The target is a surface antigen domain-containing protein from Gammaproteobacteria, possibly a single domain of it: MDEDDRYRANEAMESSPSHETTSWRNPDTGNYYEVTPTRTYDSSTGPCRDYTTEAIIDGRRETIHGTACRHVDGNWVAEN

Starting antibody Fv, numbered sequentially along its heavy (H:) and light (L:) chains: VH: EVKLLESGPGLVAPSESLSITCTISGFSRTRYAVSWIRQPPGKGLEWLGVIWYKGKTNFNSLFKSRLSITRDNSKSQVFLEMDSLQTDDTAMYYCAKDNDYPPMDYWGQGTSVTVSS VL: EIVMTQSPKFMSTSIGDRVNITCKATQNVSLVVTWYQQKPGQSPQALIFLASRRATGVPARFTGSGSGTDFTLTINNVKSEDLADYFCLQDTSKSMTFGSGTKLEIK

The two are predicted to dock like this:
């Protein structure tokens, strides 16, 4: 993932409803990415969301599950 | 609104080179890749190659020895060069850009190239 | 090199019919297949991407299915404006290959 991919993923975490998929293609690499938020909950430091990320790189599909939390600056930061 | 416009020579003599310019206009908040595609009269689409935003290229292996694709991001222009044209290179030539899904979501209107003696 | 074998080459149909157009890849391409429509005298337009997702503004009567090597574009309730050539595309990010095309004619 590069800067453009991180920007698009962050916008999805900020604004997409749970279970709605945001998809894009990186203009430097041609890689496909999808982000689907699955759950939103509060934590002691702010809102958090579980998500699934899918990538298609050189025809190979990879799936990653994760959790990210929203910081005061509006960035969603992964917990792993 | 994003628009692409191809500008080419129209008529080319056999064995000469083809040069086509693709000009992209609109708000340029995002980086994009540009593909070149051609369509011989009455036939299907042939993908020629792609130039990624930072200038890396990939080519259809059938055309790779004759093709060059370059870009000038400061002018929002992409250039196709093809060498050693023959009459079977007569086609409509398109540029198309990837920005989001689907791939090649914006196409130019195409420019007709005829290779004739 | 990945070859996309598209069939049929020609199809003549009536308004209201259901049409299936297929593409078969020589290698597994996962879900990375896009379908394009090209009306007479126009540039191609995307219909379906990632095998099954409709592009913005595409009527629900266009559907896509398949994964791996076998892909289908289905047109339900064909309308006169569906007169066009149809192409599949595979995309490995390093090379792209169009299918040979299907000409759809309306009786």
């Amino acid at each position: 993932m590069d800067e453009d991919d991180r920007y698009r993923a962050n916008e999805a975490m900020e604004s997409s409803p749970s279970h709605e998929t945001t998809s894009w293609r990186n203009p430097d690499t041609g890689n496909y990415y999808e982000v689907t938020p699955t759950r939103t909950y509060d934590s002691s430091t702010g809102p958090c969301r579980d998500y699934t990320t899918e990538a298609i790189i050189d025809g190979r599909r990879e799936t990653i599950h994760g959790t990210a939390c929203r910081h005061v600056d509006g960035n969603w930061v992964a917990e792993n | 609104e994003v628009k692409l416009l191809e500008s080419g020579p129209g008529l080319v003599a056999p064995s000469e080179s083809l040069s086509i310019t693709c000009t992209i206009s609109g708000f340029s908040r995002t980086r994009y890749a540009v593909s070149w595609i051609r369509q011989p009269p009455g036939k299907g689409l042939e993908w020629l190659g792609v130039i990624w935003y930072k200038g890396k290229t990939n080519f259809n292996s059938l055309f790779k020895s004759r093709l060059s694709i370059t870009r000038d991001n400061s002018k929002s222009q992409v250039f196709l060069e093809m060498d050693s044209l023959q009459t079977d290179d007569t086609a409509m030539y398109y540029c198309a850009k990837d920005n989001d899904y689907p791939p090649m979501d914006y196409w130019g209107q195409g420019t007709s190239v005829t290779v004739s003696s | 090199e990945i070859v996309m074998t598209q069939s049929p080459k020609f199809m003549s149909t009536s308004i209201g019919d259901r049409v299936n157009i297929t593409c078969k890849a020589t290698q597994n391409v996962s879900l990375v297949v896009t379908w394009y429509q090209q009306k007479p005298g126009q540039s191609p337009q995307a219909l379906i991407f990632l095998a099954s997702r409709r592009a913005t503004g595409v009527p629900a009567r266009f559907t896509g299915s398949g994964s791996g090597t076998d892909f289908t574009l289905t047109i339900n309730n064909v309308k006169s404006e569906d007169l066009a050539d149809y192409f599949c595309l595979q995309d490995t990010s390093k090379s792209m290959t169009f299918g040979s095309g299907t000409k759809l004619e309306i009786k």

All structures and binding outcomes here are computational predictions, not assay results.

The starting binder was changed by H:Y32F + L:S93P, with no net effect on predicted binding. H:32 only grazed target P27, with or without its hydroxyl. Proline at L:93 gave up the serine's hydrogen bond to target D58, kept its contact with G30 and added T29, which H:W52 stopped touching. These changes may have offset one another, and the starting design remained the baseline.

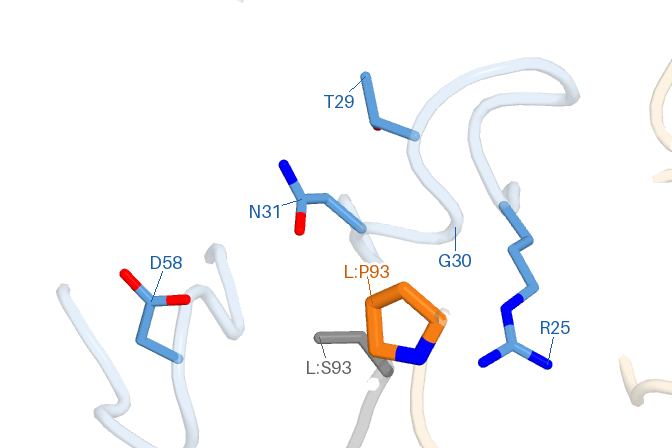
L:S93P near target T29, G30 and D58, with the old side chain gray, the new one orange and target residues blue. Each close-up shows one of several predicted models, with close polar atoms joined by dashes; a bond that most other predictions lack is treated as absent in the text.

H:Y101F left predicted binding essentially where it was. The tyrosine had rested against target Y32, while phenylalanine touched target S23 and W24 as well. The hydroxyl appeared dispensable, but the wider contact brought no advantage.

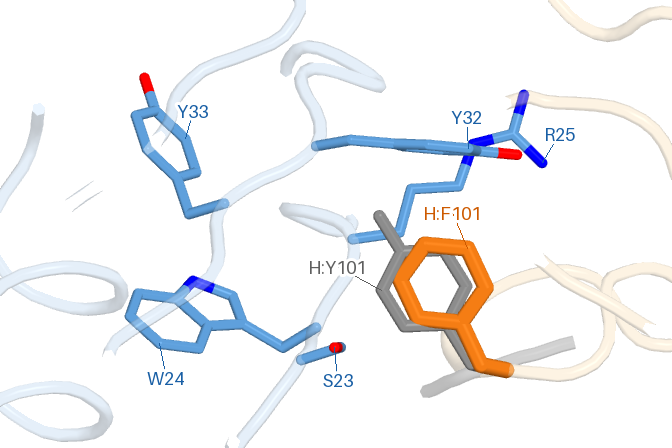
H:Y101F with target S23, W24 and Y32.

The binder bearing H:Y53F was predicted to engage the target about as tightly as the baseline. The hydrogen bond from H:53 to target P27 survived, as suits a bond between two backbones, and the new ring also packed against that proline. H:R31 gained a salt bridge to target D4 and L:R53 a hydrogen bond to target Y32, yet the design did not displace the baseline.

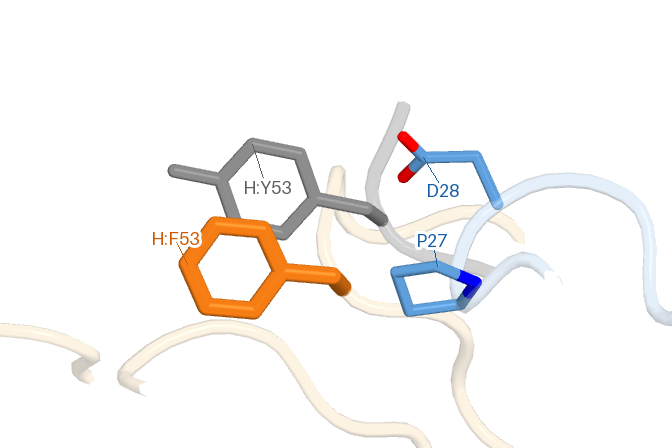
H:Y53F with target P27 and D28.

H:D98N + H:Y101M + L:S30L gave computed binding about as strong as the baseline's. Neutral asparagine at H:98 lost the salt bridge to target R25. Methionine at H:101 lay against target S23, W24 and Y32, and leucine at L:30 packed on target I56 and R61, where serine had only brushed G59 and R61. The added packing may have compensated for the salt bridge and for lost contacts from H:K54 to target D28 and L:S93 to target G30.

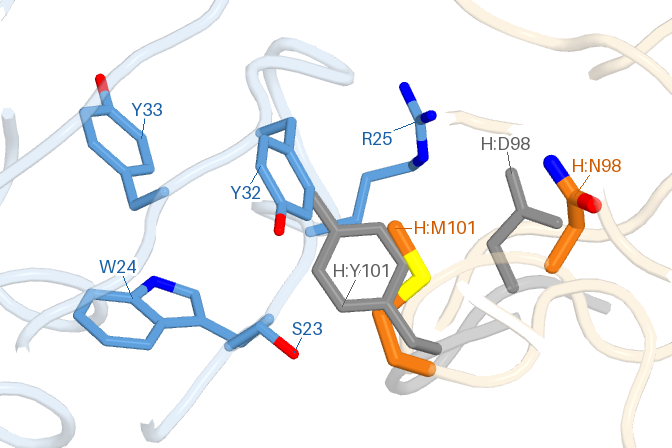
H:Y101M and H:D98N with target S23, W24, R25 and Y32.

H:A33T + L:D91E impaired predicted binding, and the complex could not be modelled reliably. H:A33 had sat at the edge of target P27, and L:D91 had formed a salt bridge with target R25. Glutamate keeps the charge but reaches farther, so it may have fitted that arginine poorly. The branched threonine could equally have been responsible.

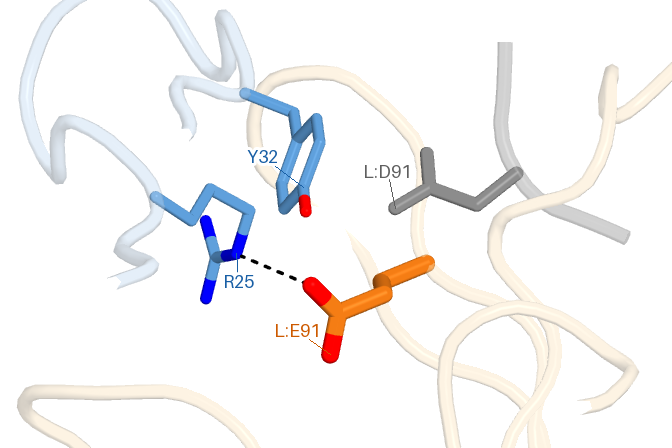
L:D91E with target R25 and Y32.

H:D98Y + L:S30K pushed predicted binding downward and left the pose uncertain. Tyrosine replaced an acidic partner of target R25 with a bulky neutral ring, while lysine put a positive charge near target R61. Since a design lacking the H:98 charge had already held level, bulk or repulsion seemed likelier than charge loss alone.

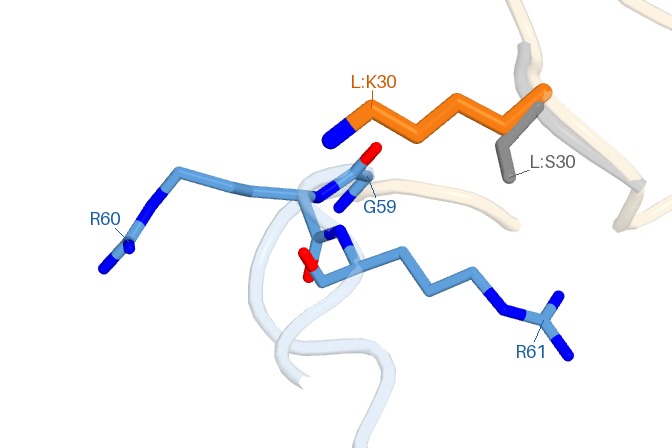
L:S30K, laid onto the baseline pose, with target G59, R60 and R61.

With H:A33E + H:N99S + L:S30K, the binder was expected to hold the target less tightly than the baseline, and no dependable pose emerged. The original residues had made only glancing contacts: H:A33 with target P27, H:N99 with R25, and L:S30 with G59 and R61. Two of these sites now carried long charged side chains. L:S30K had appeared in two weaker designs, but was never tested alone.

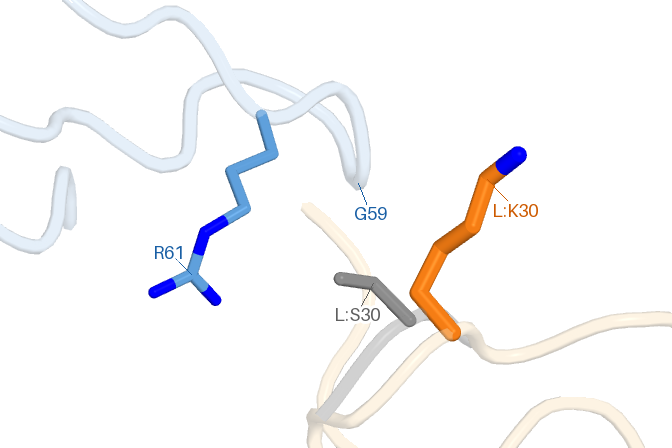
L:S30K, superposed on the baseline pose, with target G59 and R61.

The next design, H:Y32V + H:N99Y + L:V32S, was predicted to bind more weakly than the baseline. It removed a ring near target P27, added one near target R25, and replaced the valine that packed on target I56 with a small polar residue. Without a trustworthy pose, the loss could not be traced to any one change.

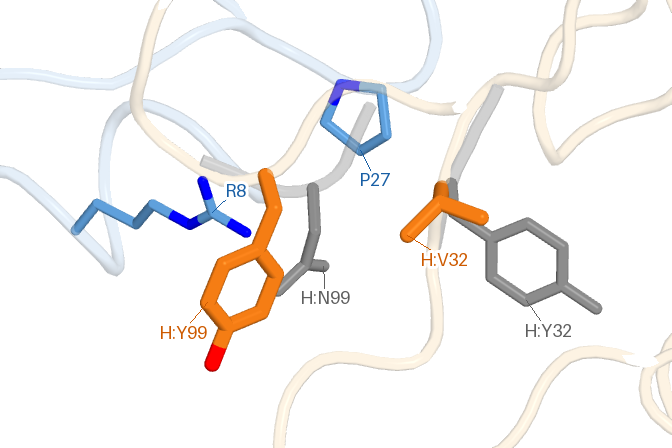
H:N99Y and H:Y32V with target R8 and P27.

Introducing H:D98G + H:Y101R + L:S93D impaired computed binding and gave no settled pose. Glycine removed the H:98 salt bridge to target R25, and arginine brought positive charge into the same neighbourhood. Aspartate at L:93 replaced a serine hydrogen-bonded to target D58, plausibly turning an attraction into repulsion between acids.

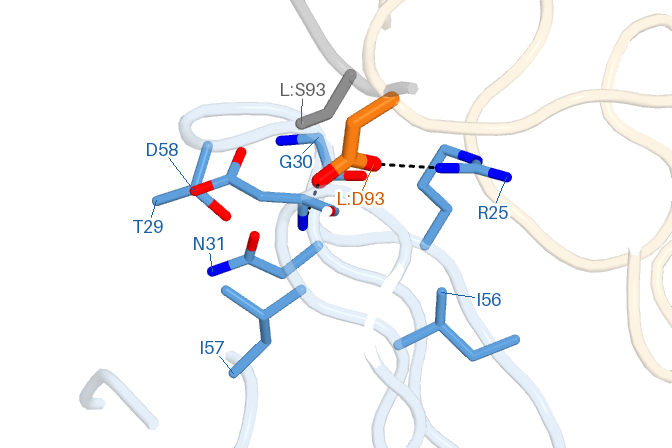
L:S93D with target T29, G30 and D58.

H:W52Y + H:Y101E moved predicted binding downward, again with an unresolved pose. The tryptophan had spanned target R25, D28, T29 and G30, a surface that the smaller tyrosine might cover less well. Glutamate placed a charge where a neutral ring had met target Y32. Either could have contributed.

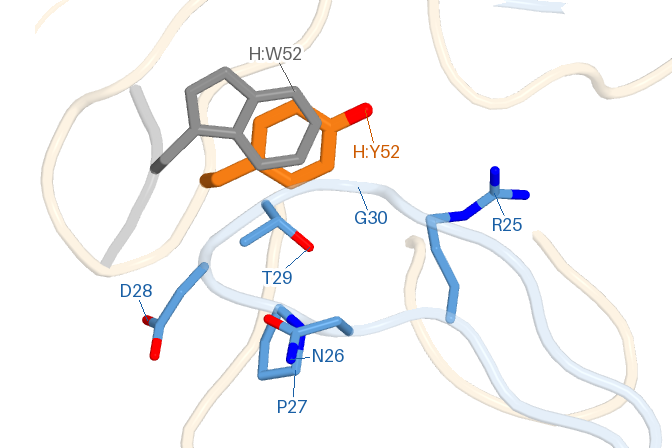
H:W52Y with target R25, D28, T29 and G30.

The binder carrying H:R31K + H:D100E + H:Y101G engaged the target less tightly than the baseline in the prediction, and could not be placed with confidence. H:R31 had packed on target P27 and paired with D28, while H:D100 had paired with target R8. Both replacements preserved charge but altered geometry. Glycine at H:101 removed the side chain facing target Y32 and may also have loosened CDR-H3.

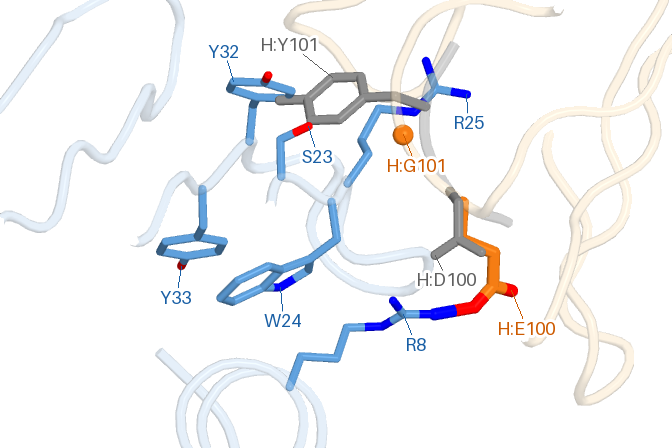
H:D100E and H:Y101G with target R8, S23, W24 and Y32.

H:Y101D was computed to bind more weakly than the baseline. No reliable pose was obtained, but this single substitution isolated the position. Tyrosine, phenylalanine and methionine had all been accommodated beside target Y32. A carboxylate there probably paid a cost for shedding water that this uncharged patch could not repay.

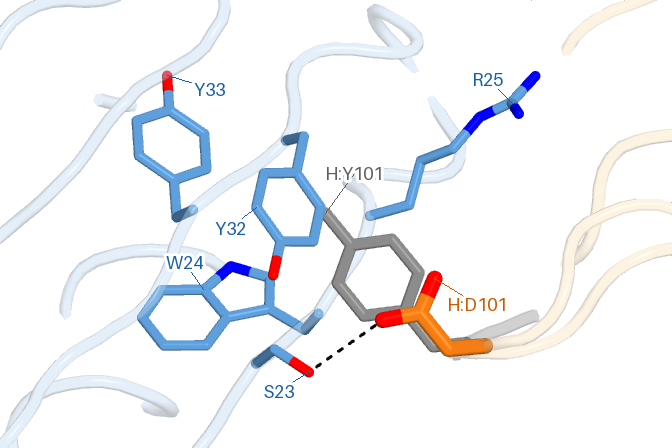
H:Y101D with target S23, W24 and Y32.

The binder was changed by H:Y101T, and predicted binding was enhanced. Threonine touched target S23 and W24 in addition to Y32. Phenylalanine and methionine had done the same without a gain, so those contacts did not explain the result. A compact, uncharged side chain may have let CDR-H3 settle better, consistent with new packing of H:P103 on target R25. H:R29 also came against target R8, despite their like charges. This design became the baseline.

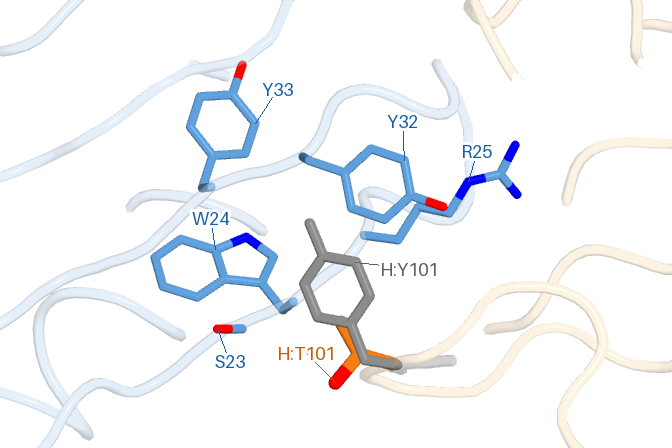
H:Y101T with target S23, W24 and Y32.

On that background, H:P102T + L:L31I pushed predicted binding sharply upward. Neither residue at H:102 made steady target contact. At L:31, leucine had packed on target I56 and R61, whereas isoleucine kept only I56. L:R53 gained a hydrogen bond to target S23, while packing was lost between H:R29 and target R8, H:D98 and R25, and H:T101 and W24. These shifts hardly accounted for so large a gain. Replacing proline may have freed CDR-H3 to take a better shape, but the substitutions were not separated. Both were carried forward.

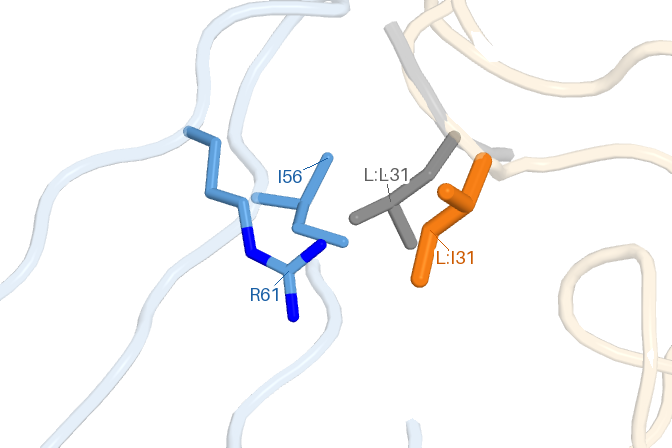
L:L31I with target I56 and R61.

Adding H:D100K + L:V32S + L:L50M gave a binder predicted to engage the target more tightly than the baseline. Lysine at H:100 gave up the salt bridge to target R8 and put a like charge near it, but kept the backbone hydrogen bond to R25 and packed on W24. Serine at L:32 withdrew from target Y32 and scarcely reached I56. Methionine at L:50 covered both, where leucine had met only Y32, and L:F49 joined it on that ring.

This packing may have outweighed the losses, which included the contact of H:W52 with target R25 and hydrogen bonds from L:R53 to target S23 and L:D91 to target Y32. All three substitutions entered the baseline, including L:V32S, earlier part of a weaker design.

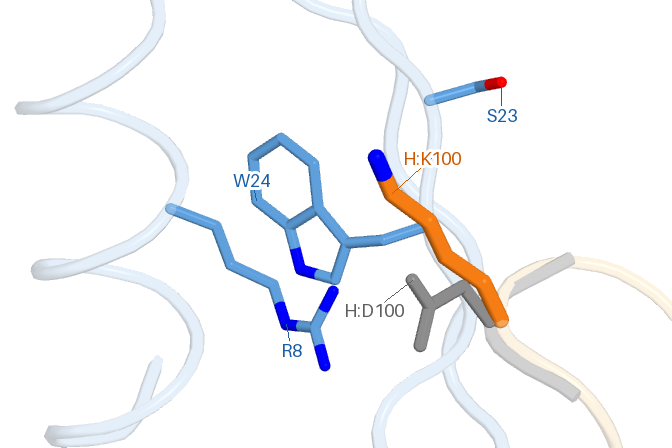
H:D100K with target R8, S23 and W24.

H:A33L + H:T101Q + L:D91Q was predicted to bind far more weakly than the baseline, with no credible pose. Leucine added bulk near target P27, glutamine replaced the compact threonine on target S23, and L:91 lost its salt bridge to target R25. Every design altering H:A33 or L:D91 had fared worse, though always with other changes present. The baseline was retained.

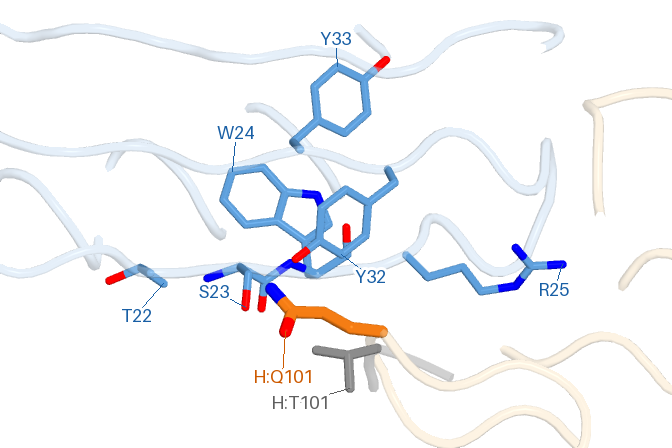
H:T101Q, laid onto the baseline pose, with target S23, W24 and Y32.

The best design carried H:D100K + H:Y101T + H:P102T + L:L31I + L:V32S + L:L50M. Its predicted binding was far better than the start's, with moderate confidence in the modelled interface: VH: EVKLLESGPGLVAPSESLSITCTISGFSRTRYAVSWIRQPPGKGLEWLGVIWYKGKTNFNSLFKSRLSITRDNSKSQVFLEMDSLQTDDTAMYYCAKDNKTTPMDYWGQGTSVTVSS VL: EIVMTQSPKFMSTSIGDRVNITCKATQNVSISVTWYQQKPGQSPQALIFMASRRATGVPARFTGSGSGTDFTLTINNVKSEDLADYFCLQDTSKSMTFGSGTKLEIK

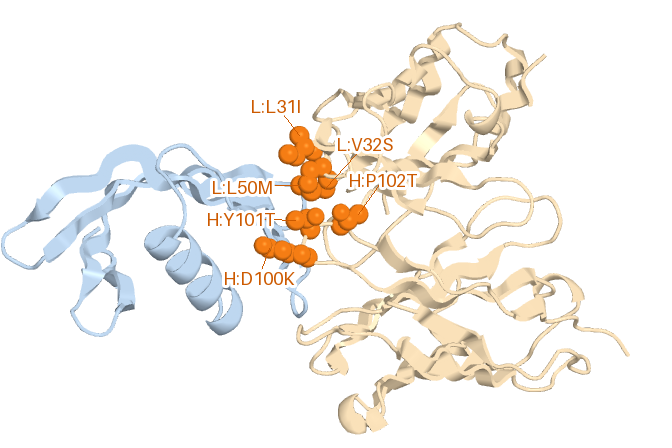
The whole final complex, with the target pale blue, the binder pale orange and side chains differing from the start as orange spheres.

For this target, the predictions favor aspartates at H:98 and L:91 around target R25, with H:P103 packing against it and the H:100 backbone hydrogen-bonding to it. The target's P27–G30 loop suits a broad aromatic at H:52, tyrosine or phenylalanine at H:53, and basic residues at H:31 and H:54 near target D4 and D28. Target Y32 and I56 suit hydrophobic side chains such as L:I31, L:F49 and L:M50, with L:R53 pairing with target E34 nearby.

In CDR-H3, the predictions favor a small, uncharged threonine at H:101 and, with less certain individual credit, threonine at H:102. A salt bridge to target R8 appeared optional. The clearest thing to avoid is aspartate at H:101. Evidence from combined substitutions also cautions against other charges or glycine there, enlarging H:A33, replacing L:D91 or H:W52, and placing like charges at L:30 near target R61 or at L:93 near target D58.